The target is a TPR repeat protein from Cryptosporidium. The site lies across its helices, where hydrophobic and aromatic side chains sit among lysines and acidic residues.

Target sequence: MPDKDKEIKVLKMQLDSNLSIAYLKLQDYPNAIHYANKALEYESNNLKALHHKCIALFELSEYKQCVECADIALKVEPNNVVFKKVRYNALLKQKQYISKSKKIVSCTI

The binder is an antibody Fv, made of a heavy-chain and a light-chain variable domain.

Starting design: VH: EVQLQQSGPELVKPGASVKMSCKASGYTFTSFSSHWVKQKPGQGLEWIGYINVSNGFKKYNEKFKGKATLTSDKSSSTAYMELSSLTSEDSAVYYCARGGDEWYWGQGTLVTVSA VL: DIVMTQSPATLSVTPGDRVSLSCRASQSVIFDLHWYRQKSHESPRLLIKYRKFLASGIPSRFSGSGSGSDFTLSINSVEPEDVGVYYCQNELFLPLTFGSGTKLEIK

Folding the sequences together gives this model.
């Protein structure tokens, strides 16, 4: 039934979001991103999941992706100071990395 | 209609590498992760890993780290898997699958490693 | 890694029989358990998602039940086209894992 499909999707989104923050607290950033992405499959503008993903990406030094993630959140809530701050910090780190590097390197994890 | 068209069968020698493709159609490629699964002849299914094709994020089964490399090309809606340092244990059918709420599978690519 | 144990390994039945296939996870997968059927020389096809919901286009003779670590796939009246190998899948924790399969045969 359609209503049960919606209920399961909501419960699944909540479960994946909770797993994301649990893995953040364990400092397991790759798994935190995995579950944040799963939650975002159900609700692409979920601010909690986007925040968990931004934190994990920043800690993995994936600053370009962190900025992209924050930009998605700021489209939903343009005045959100948390995402403005994380975006600014990631841009600053991205500039530092660009100025230090003279070689082209794949940043694949 | 969701379709995943995989590249044709490969006959390769031990120690070589092979790169296979999985071309997606019938859905927005960047909205779903692409998964890869191994099946040895007459045996069960073994998950290799996935790639989030929108941002390149990957997770591998530890068993396949160093063996498999997952990539994608957004412009052609194609996911790729490269297998390196092939041995007879790598002889199998390799499936790609679109993740999400319901998985959809490609037809498989047969890899045969023969001395 | 979560080990998915399926039983029986082989099930031989007569068309019209009601059958049940078992899948047990070594750790709870809560409700992130899916069932697939693989016919000879074909790719797997999703039958049941999240332990109990029919996938698109799957006949109502298929049903699923269970939660946590113990799950059952039921076919209330087996048809000849149901021959194949049935797999359960853990999708909750990485690495994703599949059961060893139950081969369904017609006598």
């Amino acid at each position: 039934m359609p209503d049960k499909d919606k209920e399961i999707k909501v419960l699944k989104m909540q479960l994946d979001s909770n797993l994301s923050i649990a893995y953040l607290k364990l400092q397991d950033y790759p798994n935190a991103i995995h579950y944040a992405n799963k939650a975002l499959e159900y609700e692409s503008n979920n601010l909690k999941a986007l925040h968990h993903k931004c934190i994990a990406l920043f800690e993995l030094s994936e600053y370009k992706q962190c900025v992209e993630c924050a930009d998605i959140a700021l489209k939903v809530e343009p005045n959100n100071v948390v995402f403005k701050k994380v975006r600014y910090n990631a841009l600053l780190k991205q500039k530092q990395y660009i100025s230090k590097s003279k070689k082209i390197v794949s940043c694949t994890i | 209609e969701v379709q995943l068209q995989q590249s044709g069968p490969e006959l390769v020698k031990p120690g070589a590498s092979v790169k296979m493709s999985c071309k997606a159609s019938g859905y927005t490629f960047t909205s779903f992760s692409s998964h890869w699964v191994k099946q040895k002849p007459g045996q069960g299914l073994e998950w290799i890993g996935y790639i989030n094709v929108s941002n390149g994020f990957k997770k591998y089964n530890e068993k396949f780290k160093g063996k498999a490399t997952l990539t994608s090309d957004k412009s052609s809606s194609t996911a790729y898997m490269e297998l390196s340092s092939l041995t007879s244990e790598d002889s199998a059918v390799y499936y790609c699958a679109r993740g999400g709420d319901e998985w959809y599978w490609g037809q498989g690519t047969l890899v045969t490693v023969s001395a | 890694d979560i080990v998915m144990t399926q039983s029986p390994a082989t099930l031989s039945v007569t068309p019209g029989d009601r059958v049940s296939l078992s899948c047990r996870a070594s750790q709870s997968v809560i409700f992130d358990l899916h069932w697939y059927r693989q016919k000879s020389h074909e790719s797997p096809r999703l039958l049941i998602k999240y332990r109990k919901f029919l996938a698109s286009g799957i006949p109502s003779r298929f049903s699923g039940s269970g939660s946590g670590s113990d799950f059952t796939l039921s076919i209330n009246s087996v048809e000849p086209e149901d021959v194949g190998v049935y797999y359960c899948q853990n999708e909750l924790f990485l690495p994703l894992t599949f059961g060893s399969g139950t081969k369904l045969e017609i006598k």

All structures here are computed, as is every verdict on whether a mutation helps, hurts or spares binding; nothing is measured. Numbering runs sequentially along each chain and follows no antibody scheme. Each variant is made from, and compared with, the best design so far, called the reference.

## Heavy-chain F57S

Here's what heavy-chain F57S is predicted to do to this binder: it sharply lowers affinity. In the starting design, this CDR-H2 phenylalanine rests against the target's P30 and I33. With serine, the model cannot place the antibody reliably. A small, polar side chain is probably a poor cover for that nonpolar patch, and the starting design remains the reference.

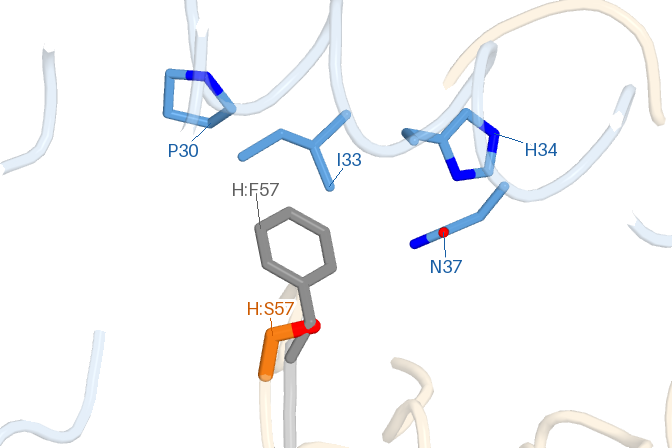
Heavy-chain F57S laid onto the earlier pose, with the old side chain gray, the new one orange, and target residues P30, I33, H34 and N37 blue. Throughout, dashed lines are the polar contacts of just the one model drawn; the text goes by what most predictions agree on, which may be fewer bonds.

## Light-chain I30A

What light-chain I30A does to predicted binding is weaken it greatly. The isoleucine, in CDR-L1, meets the target's L15 in a simple hydrophobic pairing. Alanine yields no dependable model of the complex, likely because a lone methyl group cannot bridge the same gap. Isoleucine stays.

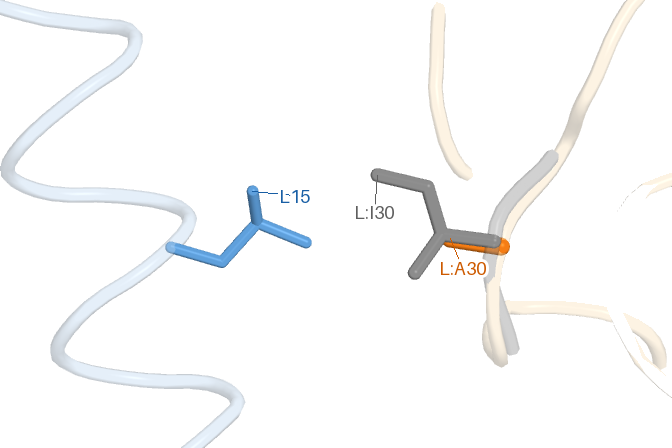
Light-chain I30A laid onto the earlier pose, beside target L15.

## Light-chain F93Y

The short version for light-chain F93Y: likely much worse binding. This CDR-L3 phenylalanine only grazes the target's L19, Y23 and Y35, yet adding a hydroxyl leaves the antibody's placement uncertain. The polar group may be awkward to accommodate, but such faint contacts don't explain the size of the loss. The mutation is dropped.

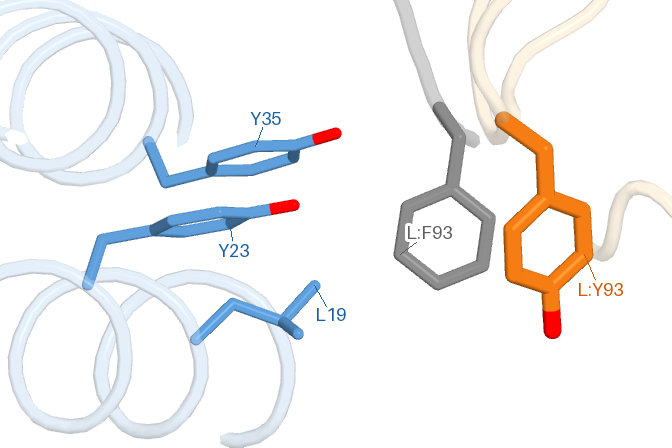
Light-chain F93Y with target L19, Y23 and Y35.

## Light-chain F53H

The light-chain F53H mutation severely compromises predicted affinity for the target. In CDR-L2, the phenylalanine lies against target K4 and I8, whereas the histidine variant has no convincing bound arrangement. Histidine keeps a ring, but a smaller and more polar one, which presumably suits an isoleucine and the carbon stem of a lysine less well. The reference is unchanged.

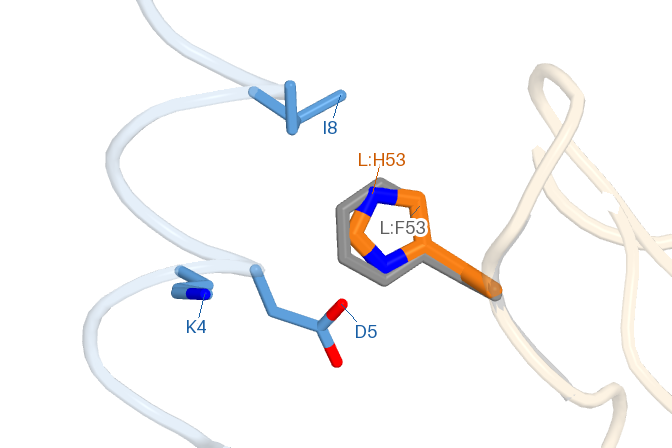
Light-chain F53H laid onto the earlier pose, with target K4, D5 and I8.

## Heavy-chain Y50T

Of the two, the reference and the heavy-chain Y50T variant, the better predicted binder is the reference, by far. This CDR-H2 tyrosine both leans on the target's H34 and hydrogen-bonds to it. Threonine also has a hydroxyl, but probably lacks the reach for either job, and no reliable complex emerges.

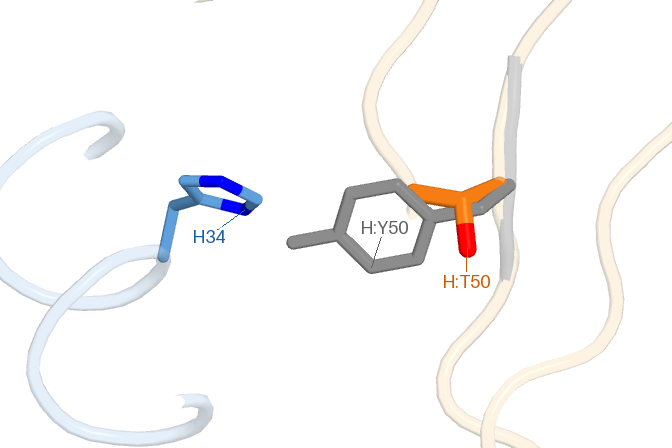
Heavy-chain Y50T laid onto the earlier pose, beside target H34.

## Heavy-chain N55D

Here's what heavy-chain N55D does in the model: it raises affinity. The CDR-H2 asparagine only skims the target's K53 and Q65. Aspartate, nearly the same size but negatively charged, settles against K53, forms a salt bridge with it and hydrogen-bonds to target N37. That charge pairing is a plausible source of the gain.

Elsewhere, heavy-chain F57 gains contact with target H34, heavy-chain D101 hydrogen-bonds to target Y42, and light-chain D32 no longer sits close to the like charge of target D16. This variant becomes the reference.

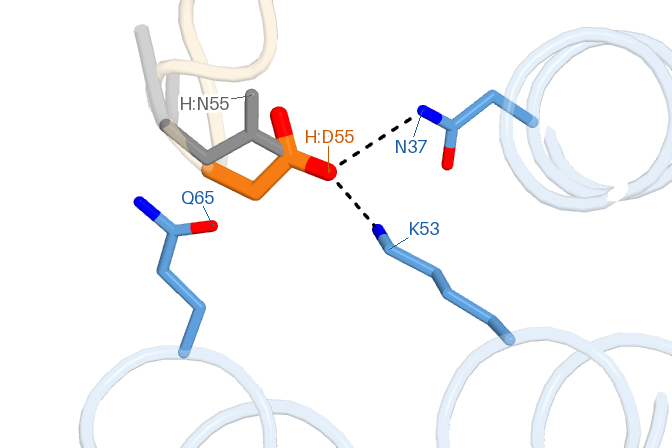
Heavy-chain N55D with target N37, K53 and Q65.

## Heavy-chain N52Q

What heavy-chain N52Q does to predicted binding is leave it about as is. Lengthening this CDR-H2 side chain turns a glancing contact with target N37 into real packing. However, heavy-chain D55 loses its hydrogen bond to N37, heavy-chain F57 comes off target H34, and light-chain D32 is again near target D16. The gain and losses seem to cancel, and the mutation is not kept.

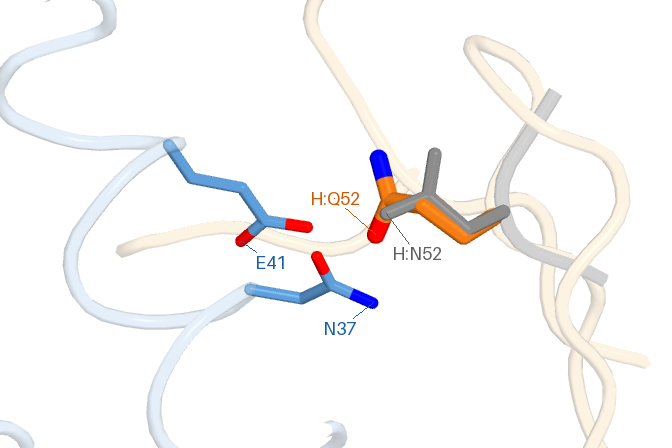
Heavy-chain N52Q with target N37 and E41.

## Light-chain E91Q

The short version for light-chain E91Q: likely far weaker binding. The glutamate, in CDR-L3, forms a salt bridge with the target's K38. Glutamine preserves the shape but removes the charge, and the model no longer docks the antibody with confidence. This suggests that the charge matters, and glutamate stays.

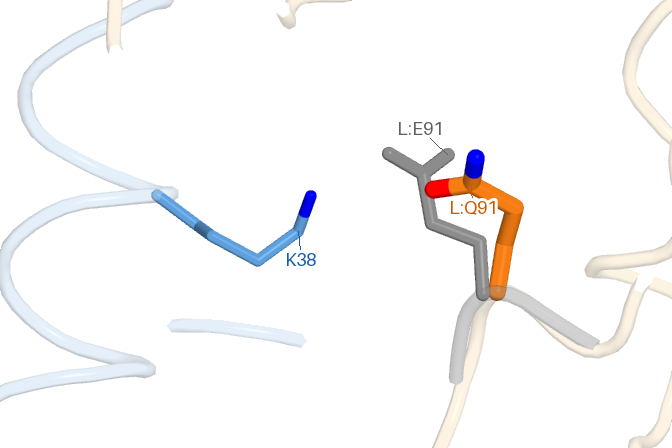
Light-chain E91Q laid onto the earlier pose, beside target K38.

## Light-chain F93L

The light-chain F93L mutation is expected to cost a great deal of affinity. Phenylalanine's faint contacts with target L19, Y23 and Y35 give way to an uncertain complex. Since both tyrosine and nonpolar leucine fare badly here, polarity alone cannot be the reason. Phenylalanine's exact shape may support CDR-L3, though the contacts don't establish this. The reference keeps it.

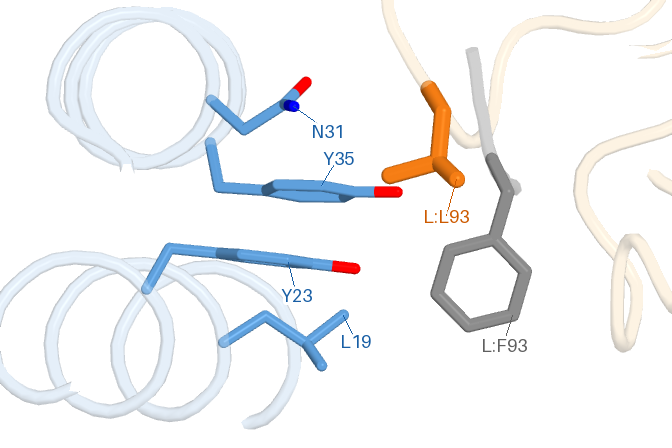
Light-chain F93L with target L19, Y23, N31 and Y35.

## Light-chain Y50R

Between the reference and the light-chain Y50R variant, the better predicted binder is the reference. The CDR-L2 tyrosine nestles against target I8 and K12 and hydrogen-bonds to Y42. With arginine, the antibody sits differently: the new side chain hydrogen-bonds to target N31 and H34 and lies against H34. A positive charge may be unwelcome beside K12, and the new contacts apparently don't make up for the lost ring.

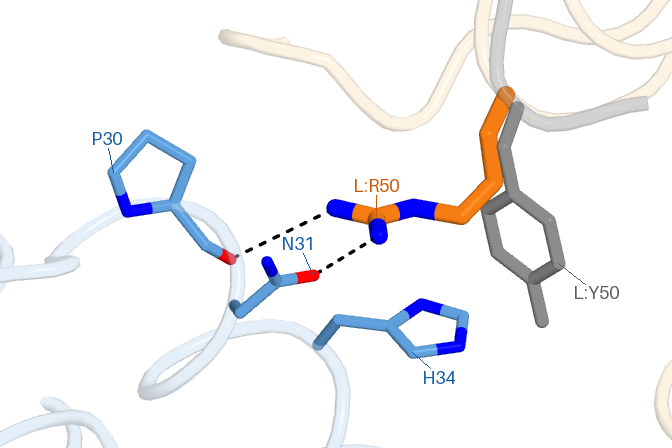
Light-chain Y50R, with the old binder laid onto the new pose near target P30, N31 and H34.

## Heavy-chain Y50K

Here's what heavy-chain Y50K does to computed affinity: it lowers it steeply. Tyrosine's packing and hydrogen bond with target H34 are exchanged for a complex too uncertain to interpret. Lysine has reach that threonine lacks, so length alone seems insufficient. Both replacements lack the aromatic ring, which may be what this histidine needs. Tyrosine is retained.

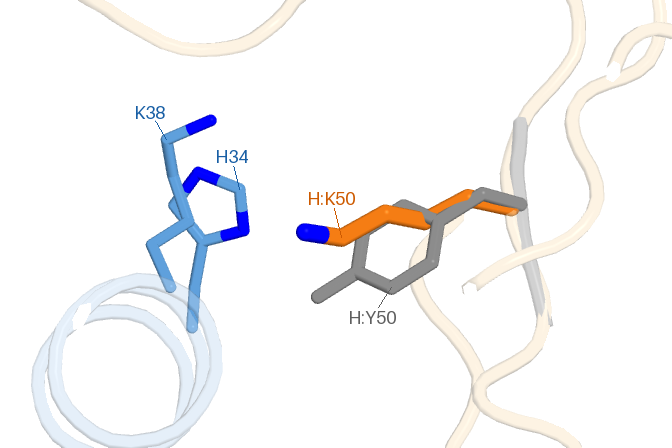
Heavy-chain Y50K laid onto the earlier pose, with target H34 and K38.

## Light-chain L92V

What light-chain L92V does to modelled binding is weaken it drastically. This CDR-L3 leucine hydrogen-bonds to target Y35 through its backbone. Valine could in principle do the same, yet the variant finds no trustworthy placement. The side chain may help position the loop, which valine, branching closer to the backbone, could disturb. Leucine stays.

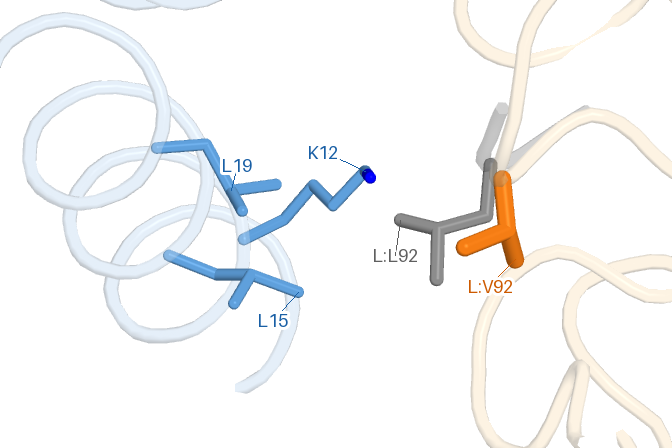
Light-chain L92V laid onto the earlier pose, with target K12, L15 and L19.

## Light-chain V29I

The short version for light-chain V29I: likely better binding. Neither residue at this CDR-L1 position makes lasting contact with the target, and the one change elsewhere is the loss of the hydrogen bond from heavy-chain D101 to target Y42. The contacts don't explain the gain, although the extra carbon might improve packing beneath the loop. The mutation joins heavy-chain N55D in the reference.

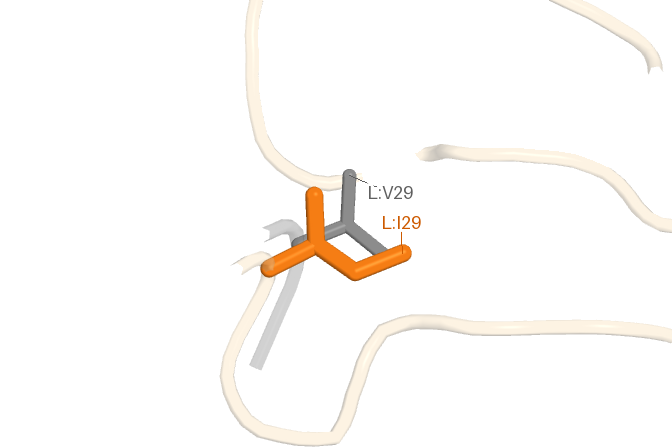
Light-chain V29I, with no target residue near enough to draw.

## Heavy-chain F57L

The heavy-chain F57L mutation badly compromises predicted affinity. In the reference, the phenylalanine spans target P30, I33 and H34, while leucine merely brushes I33. Taken with the serine result, this suggests that the patch needs a broad, flat ring and that hydrophobicity alone is not enough. Phenylalanine is kept.

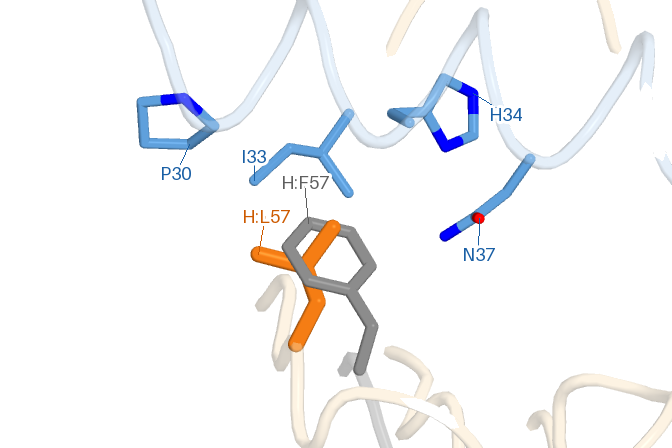
Heavy-chain F57L with target P30, I33, H34 and N37.

## Heavy-chain D101F

Of the two, the reference and the heavy-chain D101F variant, the better predicted binder is the variant. In the reference, this CDR-H3 aspartate makes only a marginal contact with target Y42. Phenylalanine fits against the target's D5, I8, K9 and Y42. The ring probably covers surface that aspartate leaves unused, and removing a negative charge near D5 may also help. The mutation is carried forward.

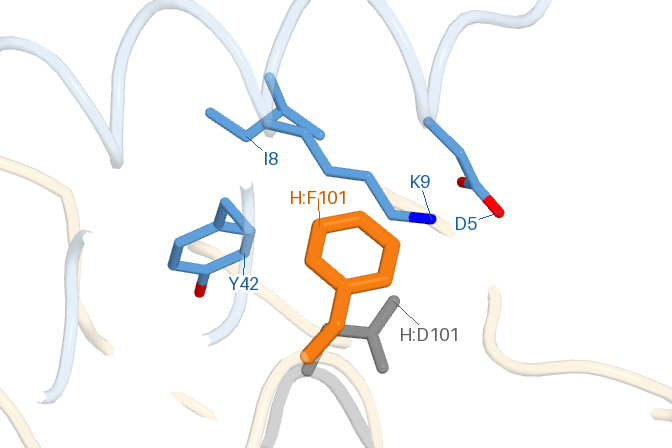
Heavy-chain D101F with target D5, I8, K9 and Y42.

## Light-chain L92Y

Here's what light-chain L92Y is expected to do: it lowers affinity a great deal. Tyrosine keeps the backbone hydrogen bond to target Y35 and adds packing against L19. But light-chain I30 loses contact with target L15, and light-chain F53 with target K4. The bulkier ring may nudge the light chain out of place. With smaller valine also faring badly, leucine's fit seems important, and it stays.

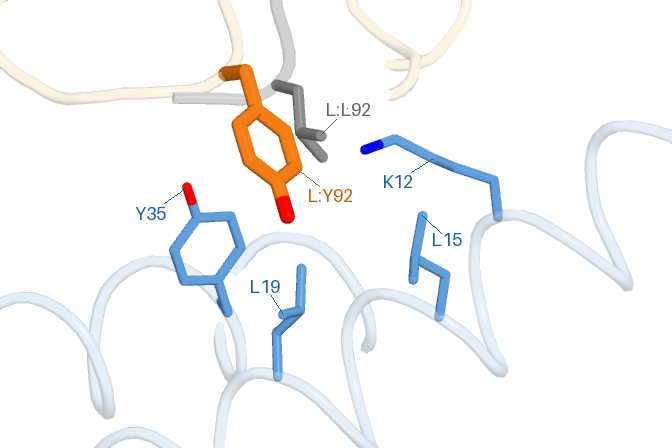
Light-chain L92Y with target K12, L15, L19 and Y35.

## Light-chain Y50F

What light-chain Y50F does to predicted binding is leave it roughly unchanged. The ring still rests on target I8 and K12, although the hydrogen bond to Y42 disappears and light-chain F53 slips off target K4. Alongside the arginine result, this implies that the ring matters more than its hydroxyl. The reference keeps tyrosine.

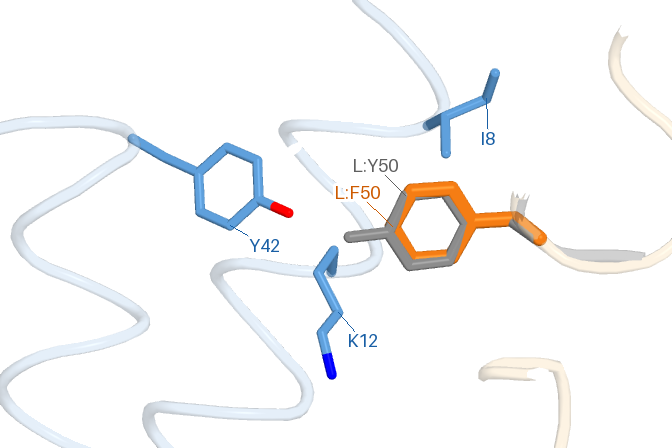
Light-chain Y50F with target I8, K12 and Y42.

## The final design

The best design combines heavy-chain N55D, heavy-chain D101F and light-chain V29I. Its predicted binding is far better than the starting design's, and its interface is modelled with confidence.

Final sequence: VH: EVQLQQSGPELVKPGASVKMSCKASGYTFTSFSSHWVKQKPGQGLEWIGYINVSDGFKKYNEKFKGKATLTSDKSSSTAYMELSSLTSEDSAVYYCARGGFEWYWGQGTLVTVSA VL: DIVMTQSPATLSVTPGDRVSLSCRASQSIIFDLHWYRQKSHESPRLLIKYRKFLASGIPSRFSGSGSGSDFTLSINSVEPEDVGVYYCQNELFLPLTFGSGTKLEIK

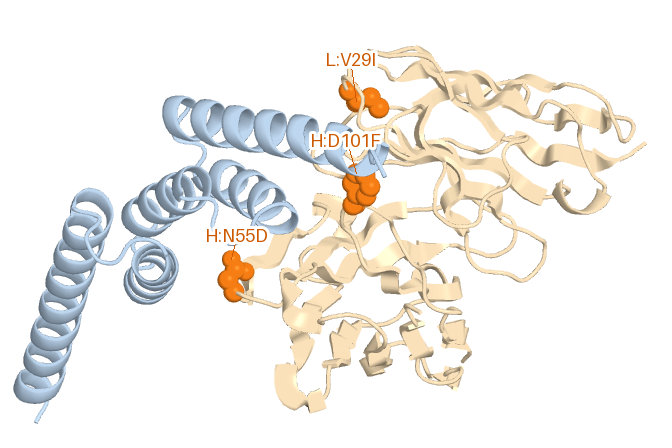
The whole final complex, with the target pale blue, the binder pale orange, and side chains that differ from the start as orange spheres.

## What this target wants

The predictions favor aromatic rings on two patches. Around target P30, I33 and H34, they favor phenylalanine at heavy-chain 57 and tyrosine at heavy-chain 50. Around target I8, they favor phenylalanine at heavy-chain 101 and light-chain 53, with either tyrosine or phenylalanine at light-chain 50. Light-chain I30 and the untested F31 extend this nonpolar cover to target L15.

They also favor acidic side chains facing the target's lysines. Heavy-chain D55 pairs with K53, and light-chain D32, also untested, with K12. Glutamate is preferred over glutamine at light-chain 91, although its salt bridge to target K38 is not among the final contacts. Like charges remain close in the final model, with heavy-chain E102 near target D5 and light-chain D32 near target D16, and their cost is unknown.

Positions with little side-chain contact count too: the models prefer isoleucine at light-chain 29, leucine at 92 and phenylalanine at 93, possibly for loop shape. They argue against trading the interface rings for smaller, more polar or positively charged side chains, trimming light-chain I30, or adding bulk that gains a local contact at the expense of established ones.